Designing a nanobody against a bacterial carrier domain-containing protein

Target sequence: MIFEKLLTVFREVFLDEDLQIDGSTTAQDIPGWDSFVHVTLMVKVEETFGVQFDDDEIGGLADVGELQQLIAGKLG

Starting nanobody, numbered sequentially along the chain: QVQLQESGGGLVQAGGSLRLSCAASGRTIDDYTVAWFRQTPGKEREFVAAINLSDGRTLYADSVKGRLTISRGNAKNTVSLQMNVLKPDDTAVYYCAAGSPESRRYLDYWGQGTQVTVSS

The predicted pose of the binder on its target:
């Protein structure tokens, strides 16, 4: 459930309905994942899951897997 | 490195307007992402708006859409947040933050904040 919604968010943000991601995907793996897109992605995730990230959480994630764990933690 | 200083806060009546400014020193931020956040005591920080200064893309939180406008400021190395139709719920300390395109932390630099108080 979390991953499927997250995949939808990524595809919308990167405007690519065929985008593939997994828990090891990083910003280097997706062209166009710059600072602005990162902020956009985090805000869209907040809206989609009804969660709220603080500045440290927005500013630093290593990969999609960390984002999934952060979301799961916020929902639990 | 980069220091950010917010200004333009103050007390305003509901329905009023304020213009906040974020001034950067140390380095030019012509291609940085700059964002505004706000925080009320006892609550987590909330995203407000962001701009990519290299190409002008903007993003707004749903709670402020249509009322707030982020733009490059008139003075060199500044970003503005125009705030219209202010509501008591907009009362908060407003922070600007900035990150270079190549930053691993995406938003490395943060200002000290400016208080906005909207009276009912």
């Amino acid at each position: 459930m979390i991953f499927e919604k997250l995949l939808t968010v990524f595809r919308e943000v990167f405007l690519d309905e065929d985008l593939q991601i997994d828990g090891s995907t990083t910003a280097q793996d997706i062209p166009g994942w710059d600072s602005f897109v990162h902020v956009t992605l985090m805000v869209k995730v907040e809206e989609t899951f009804g969660v709220q990230f603080d500045d440290d959480e927005i500013g630093g994630l290593a990969d999609v897997g960390e984002l999934q764990q952060l979301i799961a933690g916020k929902l639990g | 490195q980069v220091q950010l200083q917010e200004s333009g806060g103050g007390l305003v009546q509901a329905g009023g307007s304020l213009r906040l400014s974020c001034a950067a020193s140390g380095r030019t931020i012509d291609d940085y992402t700059v964002a505004w956040f706000r925080q009320t005591p006892g609550k987590e920080r909330e995203f407000v708006a962001a701009i990519n200064l290299s190409d002008g893309r903007t993003l707004y939180a749903d709670s402020v859409k249509g009322r707030l406008t982020i733009s490059r400021g008139n003075a060199k190395n500044t970003v503005s947040l125009q705030m219209n139709v202010l509501k008591p719920d907009d009362t908060a300390v407003y922070y600007c933050a900035a990150g270079s395109p190549e930053s691993r932390r995406y938003l490395d630099y943060w200002g000290q904040g400016t208080q906005v108080t909207v009276s009912s």

All structures and binding outcomes here are computational estimates, and none has been measured.

1. The first step is Asn52Ile + Arg105Met. The binder's Asn52, in CDR2, lies against target Phe36, while Arg105, in CDR3, grazes target Asp56, Gly59 and Gly60. Engineered into the starting design, the pair greatly loosens predicted binding. No reliable complex emerges, so contacts cannot explain the loss. The starting design remains the parent, the best design so far.

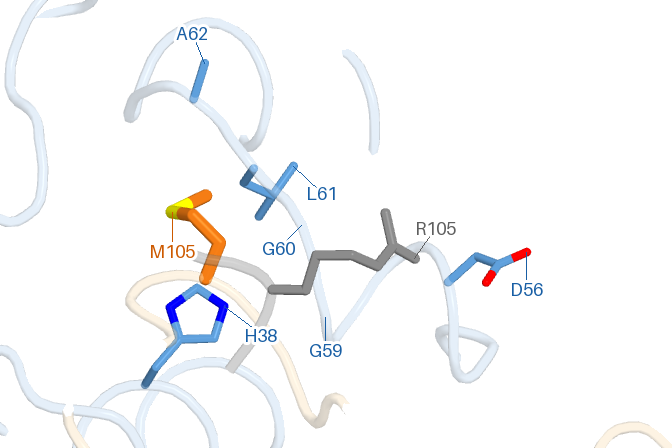
Arg105Met overlaid on the parent's pose near target Asp56, Gly59 and Gly60, with the old side chain gray, the new one orange and target residues blue. Throughout, dashed lines are the polar contacts of just the one model drawn; only those that persist from model to model count as bonds in the text.

2. Ala50His + Tyr106Met replaces a CDR2 alanine touching target Phe36 and a CDR3 tyrosine resting on target His38 and Gly59. The variant is predicted to fall far short of the parent and is dropped. Its placement is uncertain, but histidine may crowd Phe36 where alanine fits.

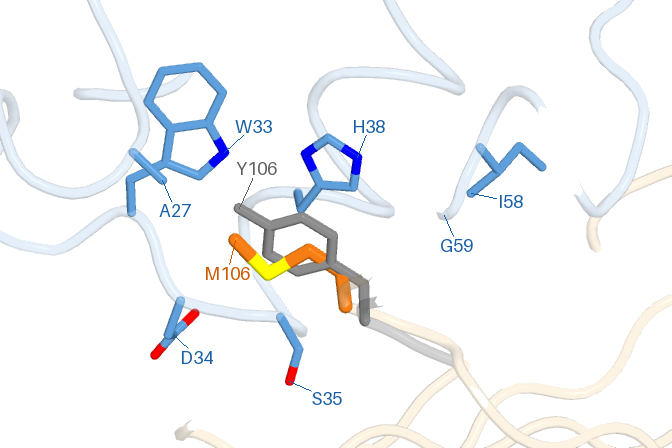
Tyr106Met near target His38 and Gly59.

3. Asn52Lys + Leu59Val alters two CDR2 neighbors of target Phe36; the leucine also reaches target Thr40 and Val43. This leaves an equally good binder in the model, and the parent stays. Valine keeps the leucine's contacts. Lys52 gains a salt bridge to target Asp34 as binder Arg57 loses its own, so one charge pair may simply substitute for another.

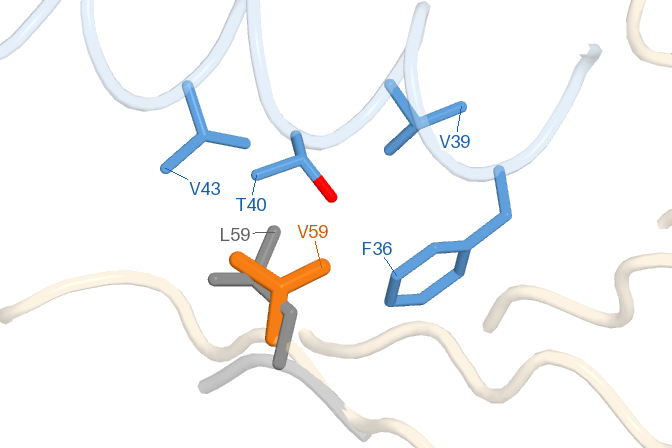
Leu59Val beside target Phe36, Thr40 and Val43.

4. Next comes Ala50Tyr + Arg57Tyr + Leu59Phe + Leu107Met. The first three positions all touch target Phe36, Arg57 also pairs with target Asp34, and Leu107 in CDR3 meets target Val39. The complex is predicted to be much more loosely bound, and the set is discarded. There is no dependable pose, though three new rings around Phe36 could well overfill the space.

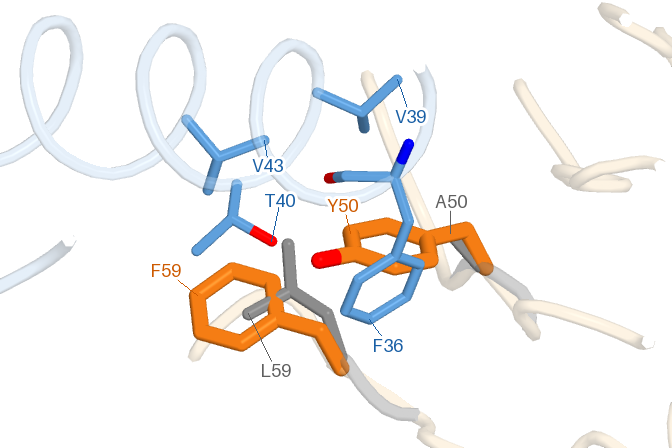
Leu59Phe and Ala50Tyr overlaid on the parent's pose near target Phe36, Val39, Thr40 and Val43.

5. In Thr33Val + Arg57Ser, the CDR1 threonine contacts target Ser35 and Phe36, hydrogen-bonding to the latter's backbone, and the arginine spans target Asp34 and Phe36. Swapped into the parent, the pair severely impairs predicted binding and is not kept. The model finds no convincing arrangement. Valine lacks the hydroxyl and serine lacks the arginine's reach and charge; either loss could matter.

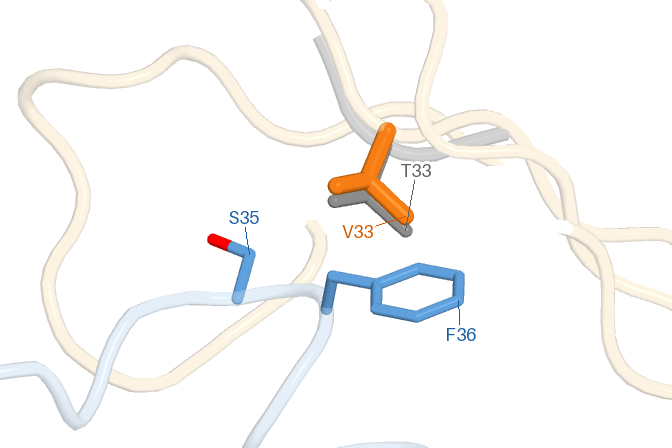
Thr33Val beside target Ser35 and Phe36.

6. Arg57Lys + Ser100Gly + Arg105Tyr + Tyr106Asn combines a change at the salt bridge with three in CDR3. Ser100 has a backbone hydrogen bond to target Ser35, Arg105 skims the target around Gly59, and Tyr106 leans on target His38. This binder is predicted to grip about the same, so the parent stands. Lys57 keeps Phe36 but not the salt bridge, and Gly100 hardly reaches Ser35. Perhaps in compensation, Tyr105 meets target Ala27 and His38 and bonds to the Leu61 backbone, while binder residues 104 and 106 bond to Ser35.

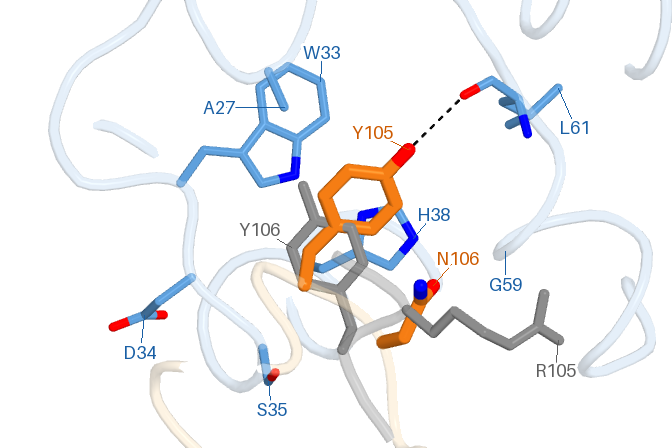
Arg105Tyr and Tyr106Asn near target Ala27, Ser35, His38 and Leu61, with the parent overlaid on the new pose.

7. Asn52Gly + Tyr106Asn shrinks one side chain on target Phe36 and another on target His38 and Gly59. Predicted binding is preserved, and the parent is unchanged. Gly52 only brushes Phe36, and Asn106 retains just Gly59, suggesting that neither original side chain is essential in this pose.

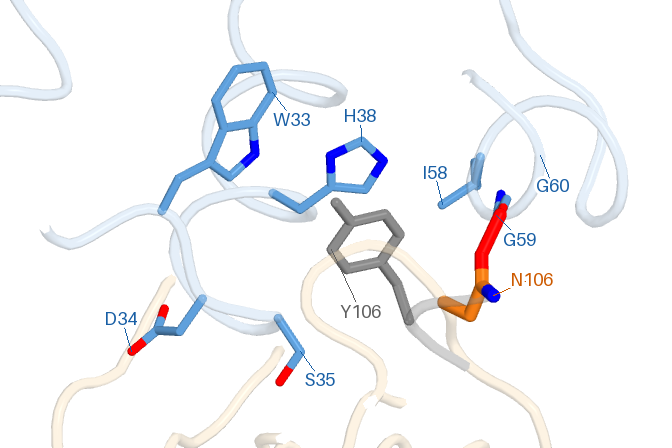
Tyr106Asn near target His38 and Gly59.

8. Asn52Asp + Tyr106Phe puts a charge beside target Phe36 and removes the hydroxyl from the ring on target His38. The modelled binder matches the parent without displacing it. Phe106 spreads over target Ala27, Trp33, Asp34, Ser35 and His38, but Asp52 sits near the like-charged Asp34. Added packing and repulsion may cancel.

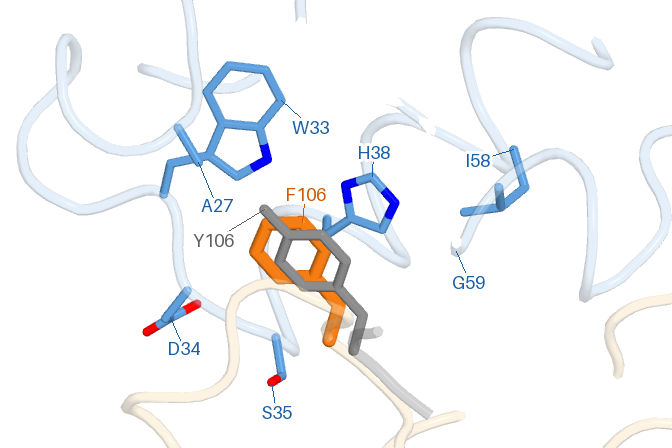
Tyr106Phe among target Ala27, Trp33, Asp34, Ser35 and His38.

9. This step is Val34Ile + Gly99Asp + Pro101Gly + Tyr106Phe. Binder Val34 in CDR1 has no lasting target contact, Gly99 and Pro101 in CDR3 graze target Ser35, and Tyr106 lies on target His38 and Gly59. The result is an equally good binder by prediction, and the parent stays. Asp99 and Phe106 now touch Ser35, and Phe106 gains a backbone bond to Gly59. Binder Ser100 loses its bond to Ser35, making this look like an even trade.

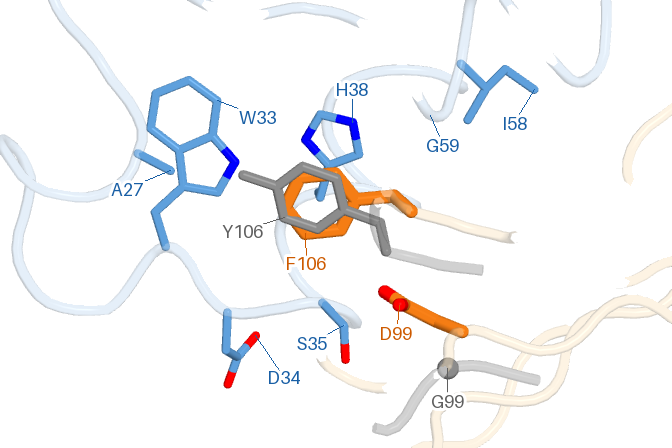
Tyr106Phe and Gly99Asp near target Ser35, His38 and Gly59.

10. Ala50Asp + Pro101Met changes the alanine against target Phe36 and the proline at the edge of target Ser35. The predicted complex is far looser, and the pair is rejected. No trustworthy pose is found. Burying a carboxylate against a phenyl ring is probably costly, although losing the proline cannot be excluded as a cause.

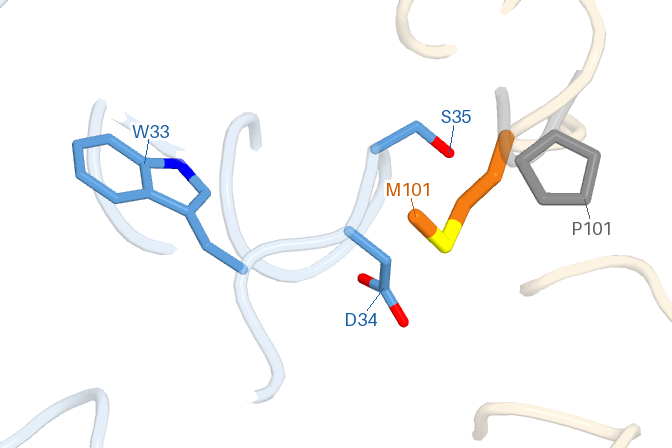
Pro101Met near target Trp33, Asp34 and Ser35.

11. Ala50Thr + Arg57Gly replaces two contacts with target Phe36, including the arginine that pairs with target Asp34. The change sharply impairs predicted binding and is set aside, again without a credible pose. Every larger residue tried at binder position 50 has accompanied a large loss, suggesting a tight space, though none was tried alone.

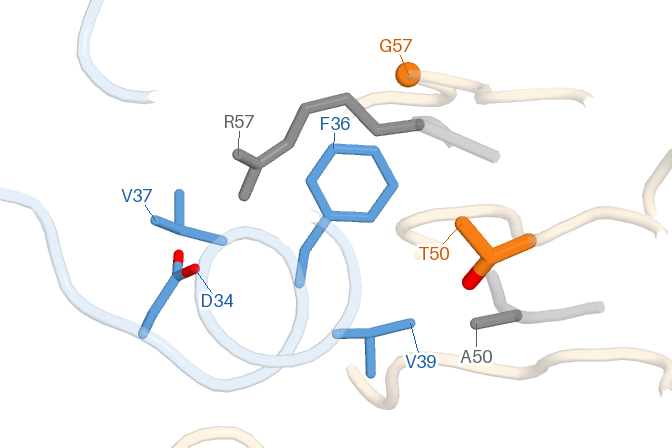
Ala50Thr and Arg57Gly near target Asp34, Phe36 and Val39.

12. Gly99Ser + Arg104Leu alters CDR3 residues that lightly touch target Ser35 and Gly59, respectively. This binder is predicted to grip better and becomes the parent. Ser99 remains peripheral, while Leu104 settles against target Ala27 and His38, with a backbone hydrogen bond to His38. Binder Pro101 gains a backbone bond to Ser35, and Tyr106 leaves His38 for target Met42. A better-seated loop is a plausible reason, but the two replacements cannot be credited separately.

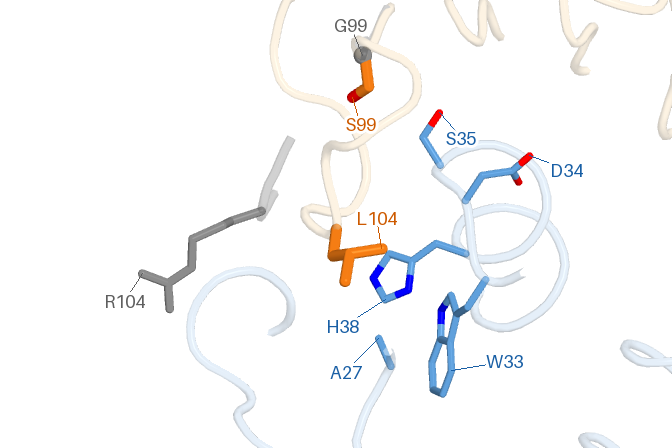
Arg104Leu and Gly99Ser near target Ala27, Ser35 and His38, with the earlier binder overlaid on the new pose.

13. Ile51Leu + Leu104Thr changes a CDR2 residue that just reaches target Phe36 and the leucine on target Ala27 and His38. Predicted binding is preserved, and the parent is retained. Thr104 gives up the packing but keeps the backbone bond, while binder Arg105 gains a salt bridge to target Asp56. The leucine side chain thus seems dispensable.

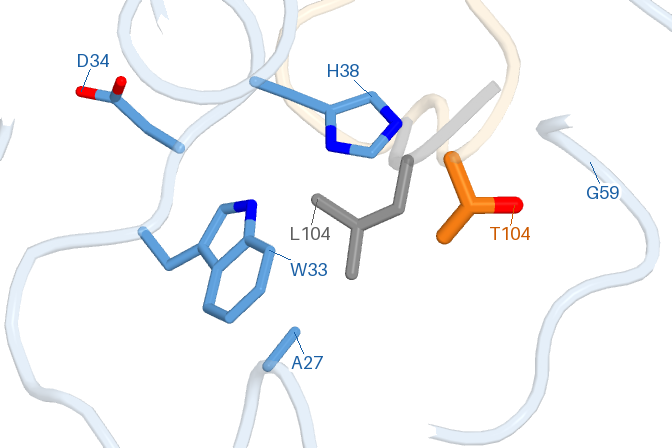
Leu104Thr near target Ala27 and His38.

14. Ser99Gly + Leu104Gly + Leu107Phe + Asp108Glu lies wholly in CDR3. Ser99 grazes target Ser35, Leu104 rests on target Ala27 and His38, Leu107 touches target Val39 and bonds through its backbone to Asp55, and Asp108 has no persistent contact. The variant is predicted to underperform the parent badly and is dropped. Phe107 touches Ser35 and Val39, but the pose moves. Although Gly104 bonds to Ser35, binder residues 100 and 101 stop doing so, and framework Glu44 approaches the like-charged target Asp54. Two added glycines may leave the loop too flexible.

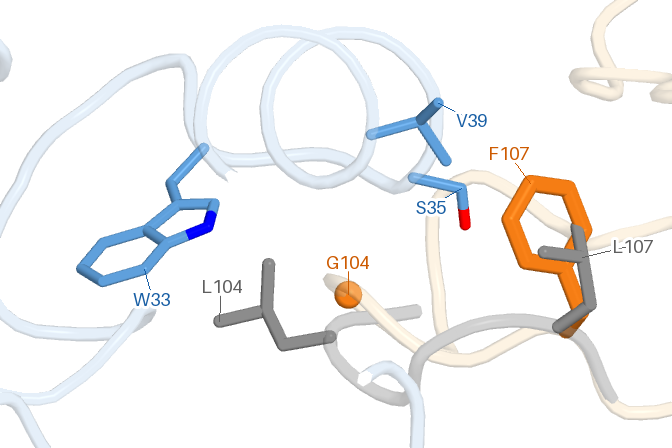
Leu104Gly and Leu107Phe near target Trp33, Ser35 and Val39, with the parent overlaid on the new pose.

15. Ile51Thr + Leu104Gly + Leu107Trp + Asp108Glu revisits those last three positions, with Leu104 on target His38 and Leu107 on target Val39, and adds the slight Phe36 contact at position 51. The set yields a stronger predicted binder, which becomes the parent. Gly104 keeps the backbone bond to His38, and Trp107 covers both Val39 and Val43. Binder Thr33 trades its hydrogen bonds for contact with Val39, and Glu44 bonds to target Gln52. The broad indole plausibly suits these nonpolar helix residues, though the contrast with step 14 also involves positions 51 and 99.

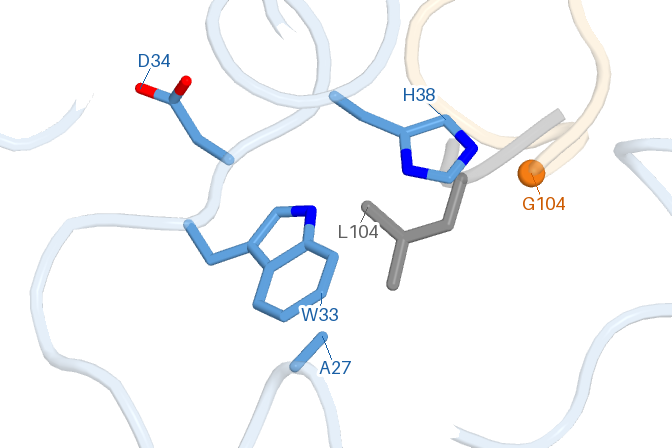
Leu104Gly near target Ala27 and His38.

16. In Ser99Gly + Tyr106Asn, the serine now skims target Val39. The tyrosine nestles among target Val39, Met42, Val43, Glu46, Phe53, Asp55 and Ile58, hydrogen-bonding to Glu46 and the Val43 backbone. The modelled complex is much more loosely bound, and the parent stays. The binder shifts, Gly99 loses contact, and Asn106 only brushes Ile58. Asparagine was tolerated in steps 6 and 7, so the ring probably matters once it occupies this pocket. Ser99Gly, also present in step 14, may share the blame.

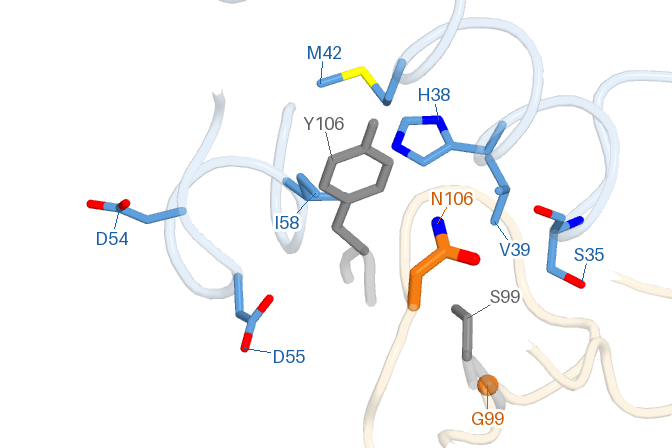
Tyr106Asn and Ser99Gly near target Val39, Met42, Asp55 and Ile58.

17. Asn52Arg + Arg57Tyr + Leu59Gln + Tyr106Trp changes two contacts with target Phe36, the salt bridge to target Asp34, the leucine now on target Thr40 and Lys44, and the pocket tyrosine. The set greatly impairs predicted binding and is discarded. Without a reliable pose the cause is unclear, though tryptophan is bulkier than tyrosine and lacks its hydroxyl.

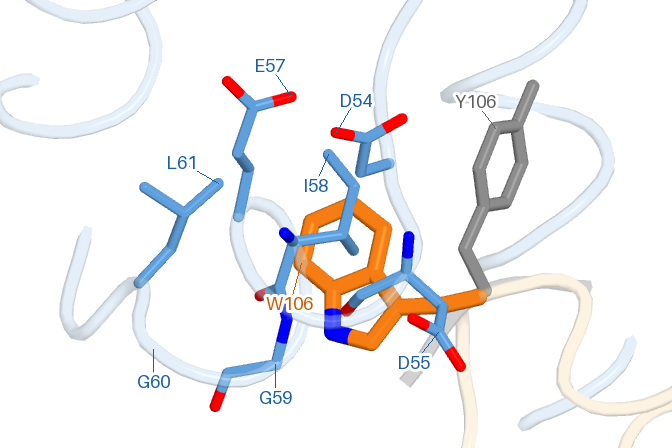
Tyr106Trp overlaid on the parent's pose near target Asp54, Asp55 and Ile58.

18. Thr51Lys + Asn52Glu places opposite charges in CDR2, where Thr51 grazes target Phe36 and Asn52 lies against it. This binder is predicted to grip better and is carried forward. Both positions touch Phe36 as before, and binder Arg105 loses packing on target Asp55, so the contacts do not explain the gain.

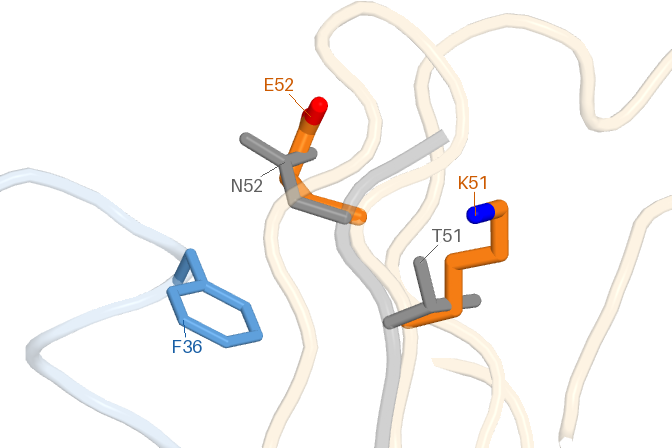
Asn52Glu and Thr51Lys beside target Phe36.

The design from step 18 is the best overall and is predicted to bind far better than the start, with a confidently modelled interface. It carries Ile51Lys + Asn52Glu + Gly99Ser + Arg104Gly + Leu107Trp + Asp108Glu.

Final sequence: QVQLQESGGGLVQAGGSLRLSCAASGRTIDDYTVAWFRQTPGKEREFVAAKELSDGRTLYADSVKGRLTISRGNAKNTVSLQMNVLKPDDTAVYYCAASSPESGRYWEYWGQGTQVTVSS

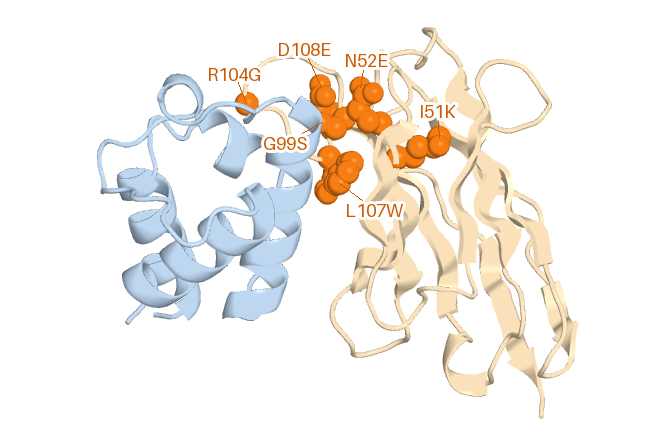
The final complex, with the target pale blue, the binder pale orange and side chains that differ from the start as orange spheres.

The predictions favor a binder that covers the target's nonpolar helix face with aromatic side chains. Binder Tyr106 fills the pocket around target Met42, Phe53 and Ile58 and bonds to Glu46. Trp107 covers target Val39 and Val43, helped by Thr33 and framework Phe47, while Leu59 rests on target Thr40 and Lys44. Around the rim, arginines suit the target's acids: Arg57 pairs with Asp34, Arg45 with Glu46, and Arg105 with Asp55.

Near target Phe36, the predictions favor a small residue at binder position 50 and a long, basic one at 57. Position 52 accepts several polar residues or glycine, and position 104 needs no large side chain. Avoid crowding Phe36, restoring glycine at 99, or replacing Tyr106 once it sits in its pocket. Each caution is an inference from replacements made in combination.